Q: The target is a DUF4265 domain-containing protein from Streptomyces.

Target sequence: MSSAEVQTAVDHGDGTARLDSIPWFVRGLACGDVVVTEPDEEGVRWAGEVVRCSGNCTIRLIVFRDGGSGPARQSVINAFRDLGVDGEGIGRFGMVALDVPPTADLAKVRRLLDHGVVKEWWDMEEGCITDRWRAVSA

Starting nanobody, numbered sequentially: EVQLVESGGGLVQPGGSLRLSCAASGYTFSIYVMGWYRQAPGKGREFVAAIFSSGRLNYADSVKGRFTISRDNSKNTVYLQMNSLRAEDTAVYYCAALSALRGGREYWGQGTQVTVSS

A: All structures and binding outcomes here are computed predictions, not assay measurements.

Q: The first trial is p.Leu57Tyr+p.Gly103Met. The binder's Leu57 grazes target Phe64, and its Gly103 grazes target Trp24 and Phe25. Is this variant worth synthesizing, going by predicted affinity?

A: No, it is predicted to bind far worse, and no reliable pose emerges. Methionine may crowd a spot that suits glycine, but the swaps aren't separated. The starting design remains the reference.

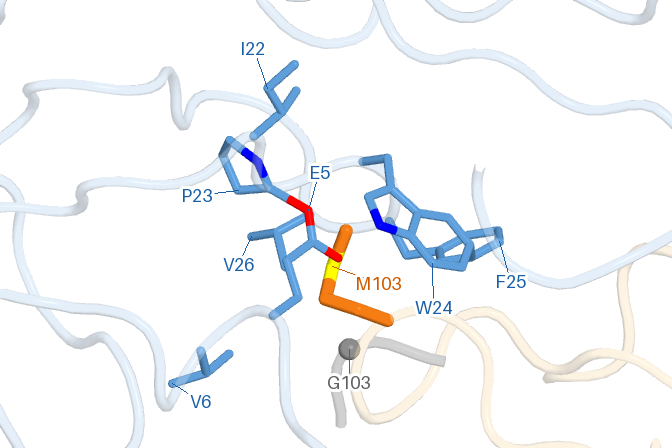
The p.Gly103Met swap, overlaid on the earlier pose near target Trp24 and Phe25, with old side chains gray, new ones orange and target residues blue. Throughout, dashed lines are the polar contacts of just the one model drawn; the text goes by what most predictions agree on, which may be fewer bonds.

Q: In CDR2, Ala50 rests against target Phe93. Tell me whether p.Ala50Tyr+p.Leu57Val improves computed affinity.

A: No, predicted affinity drops sharply, and the binder can't be placed confidently. Tyrosine may be too large beside Phe93, though Val57 could contribute.

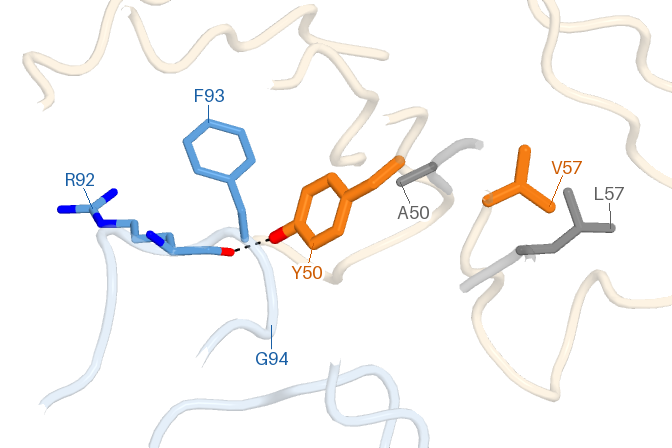
The p.Ala50Tyr+p.Leu57Val swaps with target Arg92, Phe93 and Gly94.

Q: Phe52, also in CDR2, lies against target Ile62 and Met95. Could p.Phe52Leu give a tighter modelled hold?

A: No, a much looser hold is predicted. Leu52 keeps Ile62 but loses Met95, and the binder's Tyr59 and Asp61 each lose a hydrogen bond. Leucine probably fills this hydrophobic site less well than a ring.

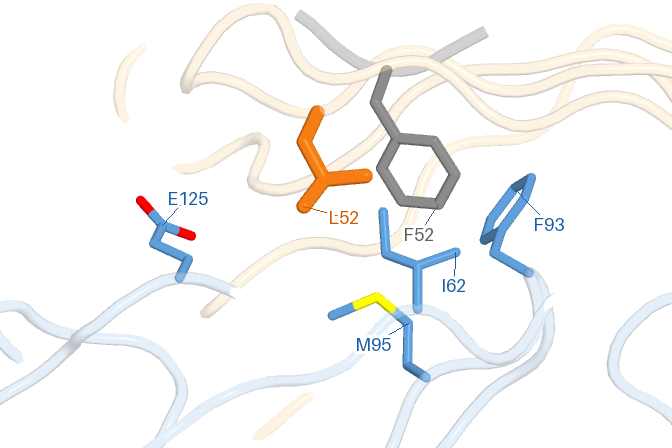
The p.Phe52Leu swap with target Ile62, Phe93 and Met95.

Q: Glu106 in CDR3 forms a salt bridge with target Arg92. Is predicted binding better after p.Leu57Tyr+p.Glu106Met, or not?

A: Not. It's predicted to be worse. Met106 touches target Arg92 and Phe93 but can't pair charges, a plausible cost. Tyr57 only grazes target Phe64, and the pose survives, casting suspicion on Met103 in the first trial.

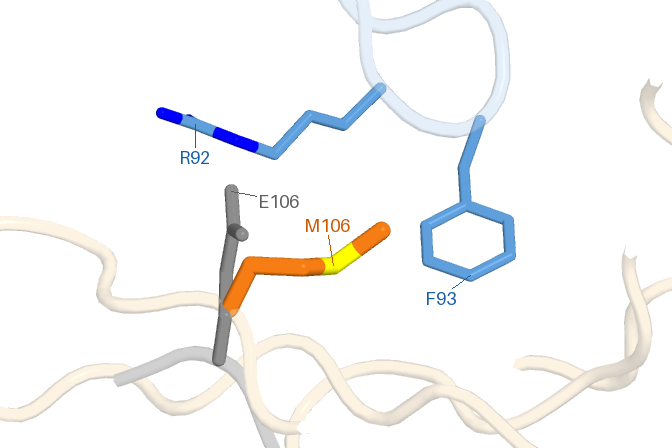
The p.Glu106Met swap with target Arg92 and Phe93.

Q: Returning to Phe52, against target Ile62 and Met95, and the peripheral Leu57, is p.Phe52Tyr+p.Leu57Thr worth synthesizing?

A: Yes, it is predicted to bind better, and it becomes the reference. Tyr52 meets target Ile62 and Phe93 and hydrogen-bonds to the Phe93 backbone, while Thr57 remains marginal. A ring bearing a hydroxyl may explain the gain, though neither swap is tried alone.

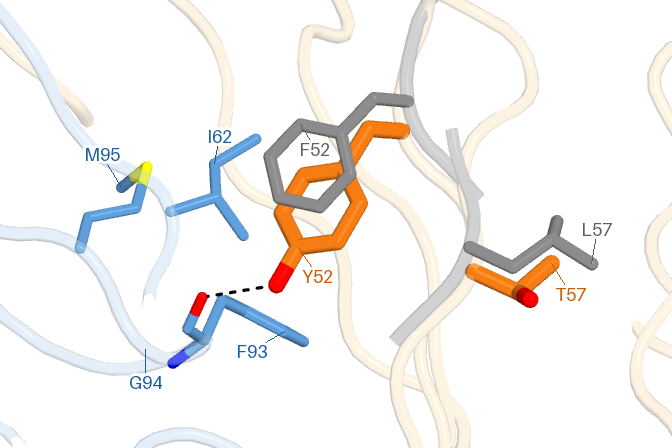
The p.Phe52Tyr+p.Leu57Thr swaps with target Ile62, Phe93 and Met95.

Q: Arg56 in CDR2 now touches target Phe64 and forms a salt bridge with target Asp123. Does p.Arg56Lys improve computed affinity?

A: No, predicted affinity is steady, so the reference stands. Lysine loses Phe64 but keeps the salt bridge, suggesting either positive side chain serves.

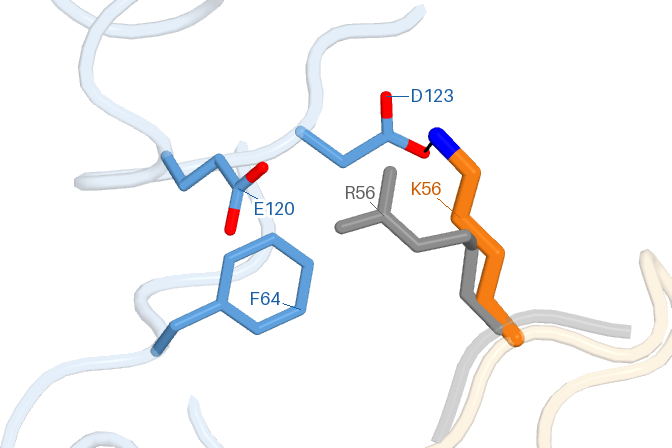
The p.Arg56Lys swap with target Phe64 and Asp123.

Q: Asn58 in CDR2 hydrogen-bonds to the backbone of target Val63 and touches target Phe64 and Gly67. Could p.Asn58Asp tighten the predicted hold?

A: No, the modelled hold is far looser, with no dependable pose. Aspartate lacks the amide's hydrogen-bond donor and probably sets a charge against backbone oxygens.

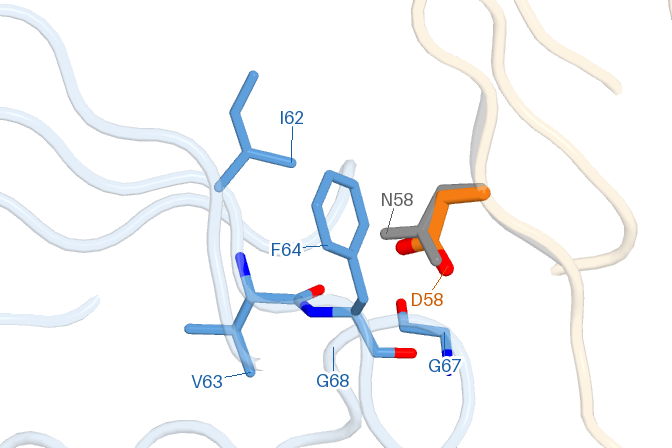
The p.Asn58Asp swap, overlaid on the earlier pose, with target Val63, Phe64 and Gly67.

Q: Tyr52 contacts target Ile62 and Phe93, including that backbone bond. Is modelled binding better after p.Tyr52Asp, or not?

A: Not. It's computed to be much worse, without a convincing pose. A short, charged side chain presumably can't replace a ring on this hydrophobic surface.

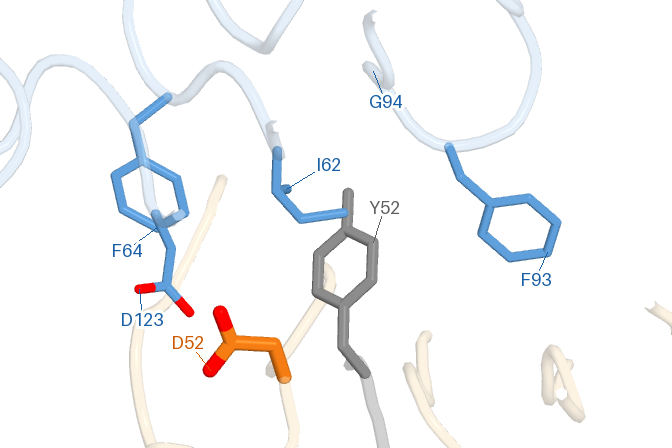
The p.Tyr52Asp swap with target Ile62, Phe64 and Phe93.

Q: Ala100 in CDR3 touches target Phe25, and Tyr52 still bonds to target Phe93. Is p.Tyr52Phe+p.Ala100Arg worth synthesizing?

A: No, it is expected to bind worse. Arg100 keeps Phe25, while Phe52 rests on target Ile62 and Met95 without the hydrogen bond. That fits a useful hydroxyl, although arginine may share the blame.

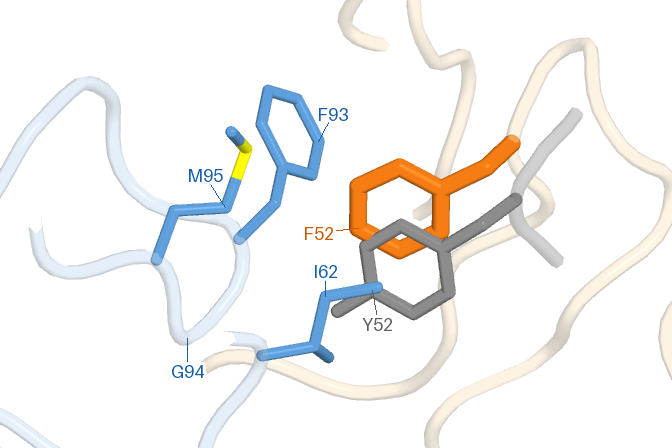
The p.Tyr52Phe swap with target Ile62, Phe93 and Met95.

Q: Gly35 in CDR1 skims target Phe93, and Tyr59 in CDR2 makes a backbone hydrogen bond with target Gly67. Tell me whether p.Gly35Leu+p.Tyr59Val improves computed affinity.

A: No, predicted affinity drops. Leu35 reaches Phe93, but the binder's Ala50 loses it, and Val59 makes no lasting contact. Either crowding or the lost bond could be responsible.

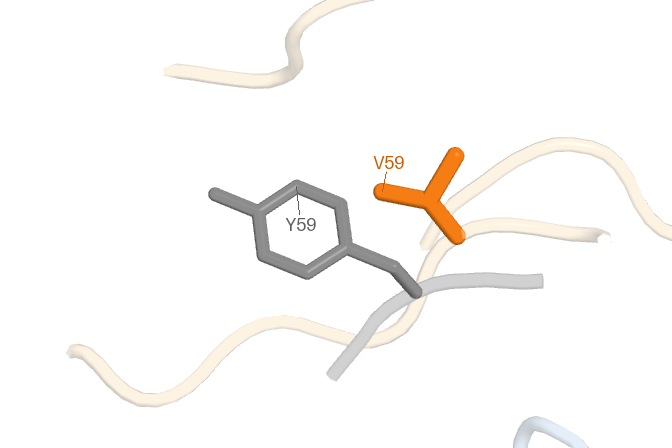
The p.Tyr59Val swap, with no target residue close enough to draw.

Q: Ala50 sits against target Phe93, and Arg56 pairs with target Asp123. Could p.Ala50Val+p.Arg56Lys give a tighter modelled hold?

A: No, the predicted hold stays similar, and neither swap is kept. Lys56 retains the salt bridge, while Val50 only brushes Phe93. Modest extra bulk seems tolerated there but unrewarded.

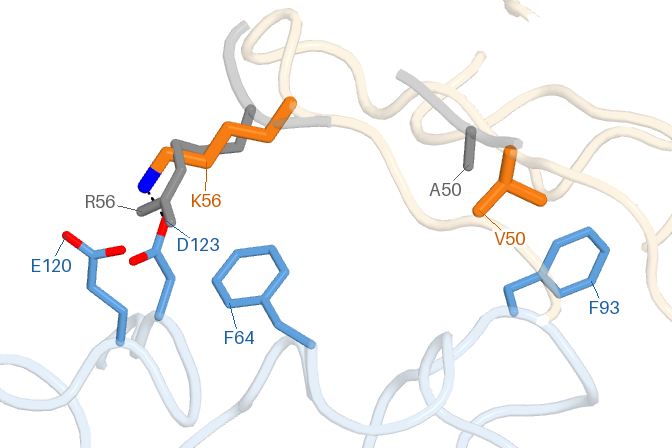
The p.Ala50Val+p.Arg56Lys swaps with target Phe64, Phe93 and Asp123.

Q: Ala97 in CDR3 lightly touches target Phe93. Is computed binding better after p.Ala97Asp, or not?

A: Not. It's predicted to be far worse, and the pose becomes uncertain. So faint a contact explains little, but burying a charge may disturb the base of the loop.

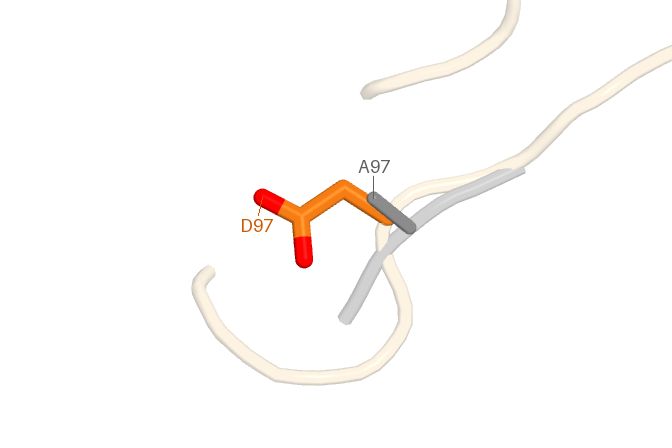
The p.Ala97Asp swap, overlaid on the earlier pose, with no target residue close enough to draw.

Q: Ala100 still rests on target Phe25. Is p.Ala100Pro worth synthesizing?

A: Yes, it is predicted to bind more tightly, making this the reference. Pro100 touches both target Phe25 and Phe93. Its ring probably suits these aromatic faces and may also stiffen CDR3.

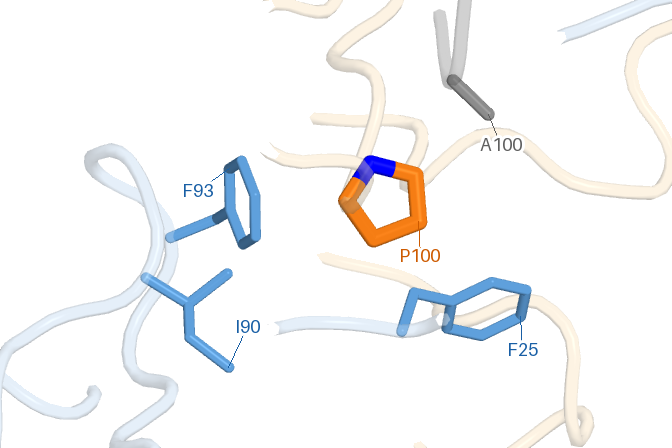
The p.Ala100Pro swap with target Phe25, Ile90 and Phe93, the old binder overlaid on the new pose.

Q: Leu98 in CDR3 contacts target Phe93, while Arg56 touches target Ile62 and Phe64 and pairs with Asp123. Does p.Arg56Lys+p.Leu98Met improve modelled affinity?

A: No, predicted affinity is steady, and the reference stays. Lys56 keeps only Asp123, while Met98 spreads across target Gly91, Arg92 and Phe93. Both swaps preserve the side chain's character, which may explain the tie.

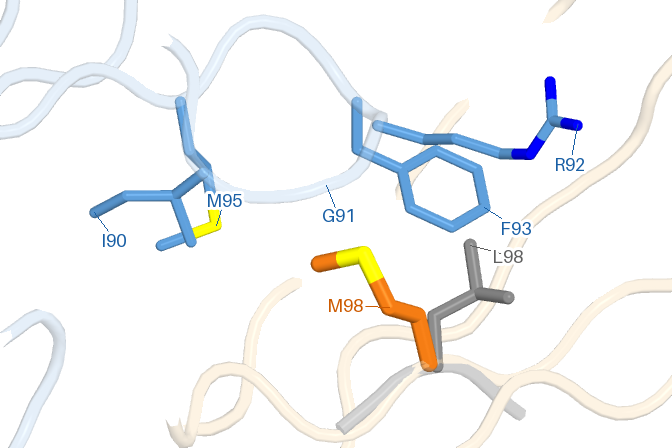
The p.Leu98Met swap with target Gly91, Arg92 and Phe93.

Q: Arg56 pairs with target Asp123, and Asn58 bonds to target Val63. Could p.Arg56Asn+p.Asn58Tyr tighten the predicted hold?

A: No, a far looser hold is expected, with no trustworthy pose. Asn56 can't form a salt bridge, and Tyr58 may be too bulky against the target backbone. Either could be enough.

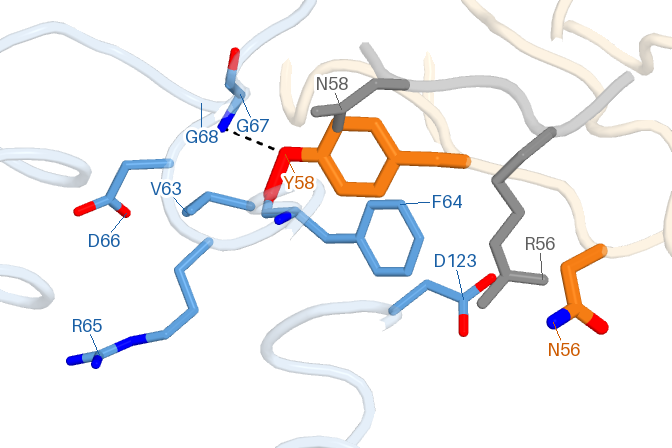
The p.Arg56Asn+p.Asn58Tyr swaps with target Val63, Phe64, Gly67 and Asp123.

Q: Ser53 in CDR2 has no consistent target contact, whereas Arg56 has its salt bridge. Is predicted binding better after p.Ser53Phe+p.Arg56Leu, or not?

A: Not. It's modelled as much worse. Leu56 touches target Ile62, Phe64 and Asp123 without pairing charges, and Phe53 finds no partner. The lost charge is a plausible cause, but phenylalanine could also distort the loop.

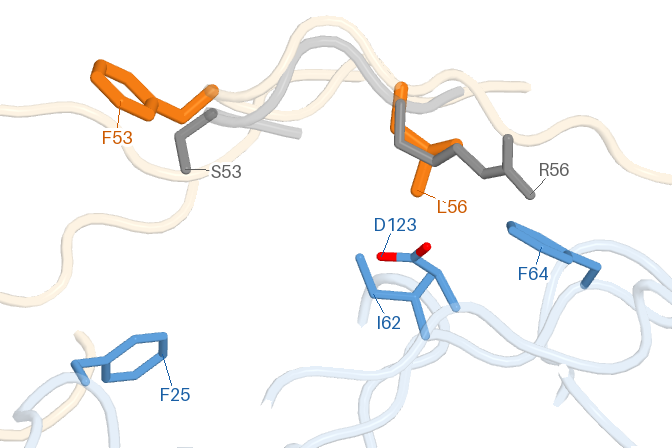
The p.Ser53Phe+p.Arg56Leu swaps with target Phe25, Ile62, Phe64 and Asp123.

Q: Tyr52 lies on target Ile62 and Met95 and bonds to the Phe93 backbone, while Pro100 touches target Phe25 and Phe93. Is p.Tyr52His+p.Pro100Ala worth synthesizing?

A: No, it is predicted to bind far worse, and no credible pose remains. An earlier reference keeps its pose with Ala100, so histidine is the likelier cause, perhaps being too short and polar.

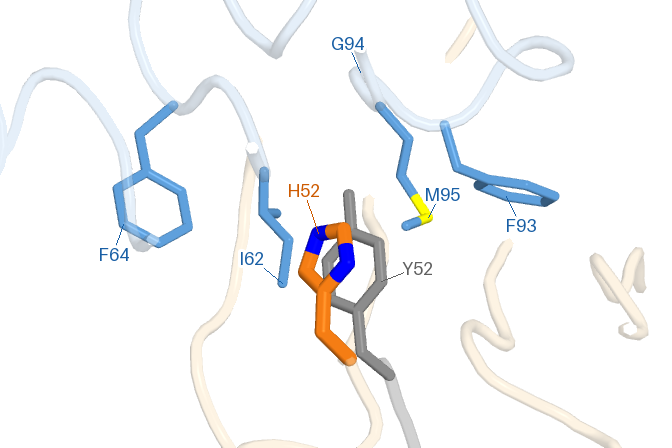
The p.Tyr52His swap with target Ile62, Phe93 and Met95.

Q: Which design is best overall?

A: The one carrying p.Phe52Tyr+p.Leu57Thr+p.Ala100Pro. It is predicted to bind far better than the start, with a moderately confident interface.

Final sequence: EVQLVESGGGLVQPGGSLRLSCAASGYTFSIYVMGWYRQAPGKGREFVAAIYSSGRTNYADSVKGRFTISRDNSKNTVYLQMNSLRAEDTAVYYCAALSPLRGGREYWGQGTQVTVSS

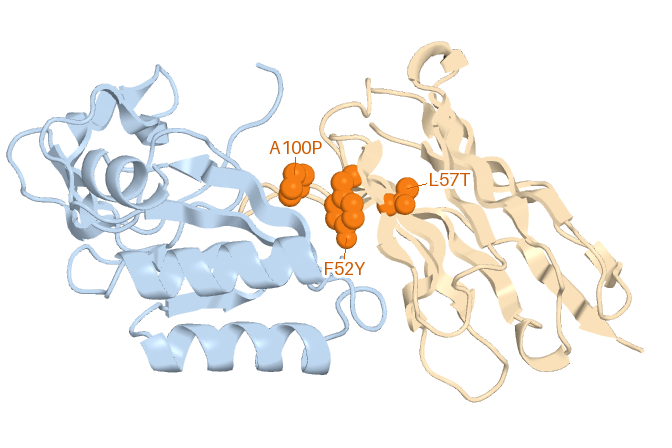
The final complex, with the target pale blue, the binder pale orange and side chains that differ from the start as orange spheres.

Q: What does this target want from a binder?

A: The predictions favor hydrophobic cover for target Phe25, Ile62, Phe93 and Met95. On the binder, that means tyrosine at 52, which also bonds to the target backbone, proline at 100, and leucine or methionine at 98.

Around that core, they favor arginine or lysine at 56 for target Asp123, asparagine at 58 for the backbone of target Val63, and probably glutamate at 106 for target Arg92. The binder's Asp61 and Arg102 also make polar contacts, with target Asp66 and Glu88 respectively, but go untested.

They disfavor leucine at 52 and aspartate at 52, 58 or 97. Judging only from paired swaps, histidine at 52 and large side chains at 35, 50 or 103 also look best avoided.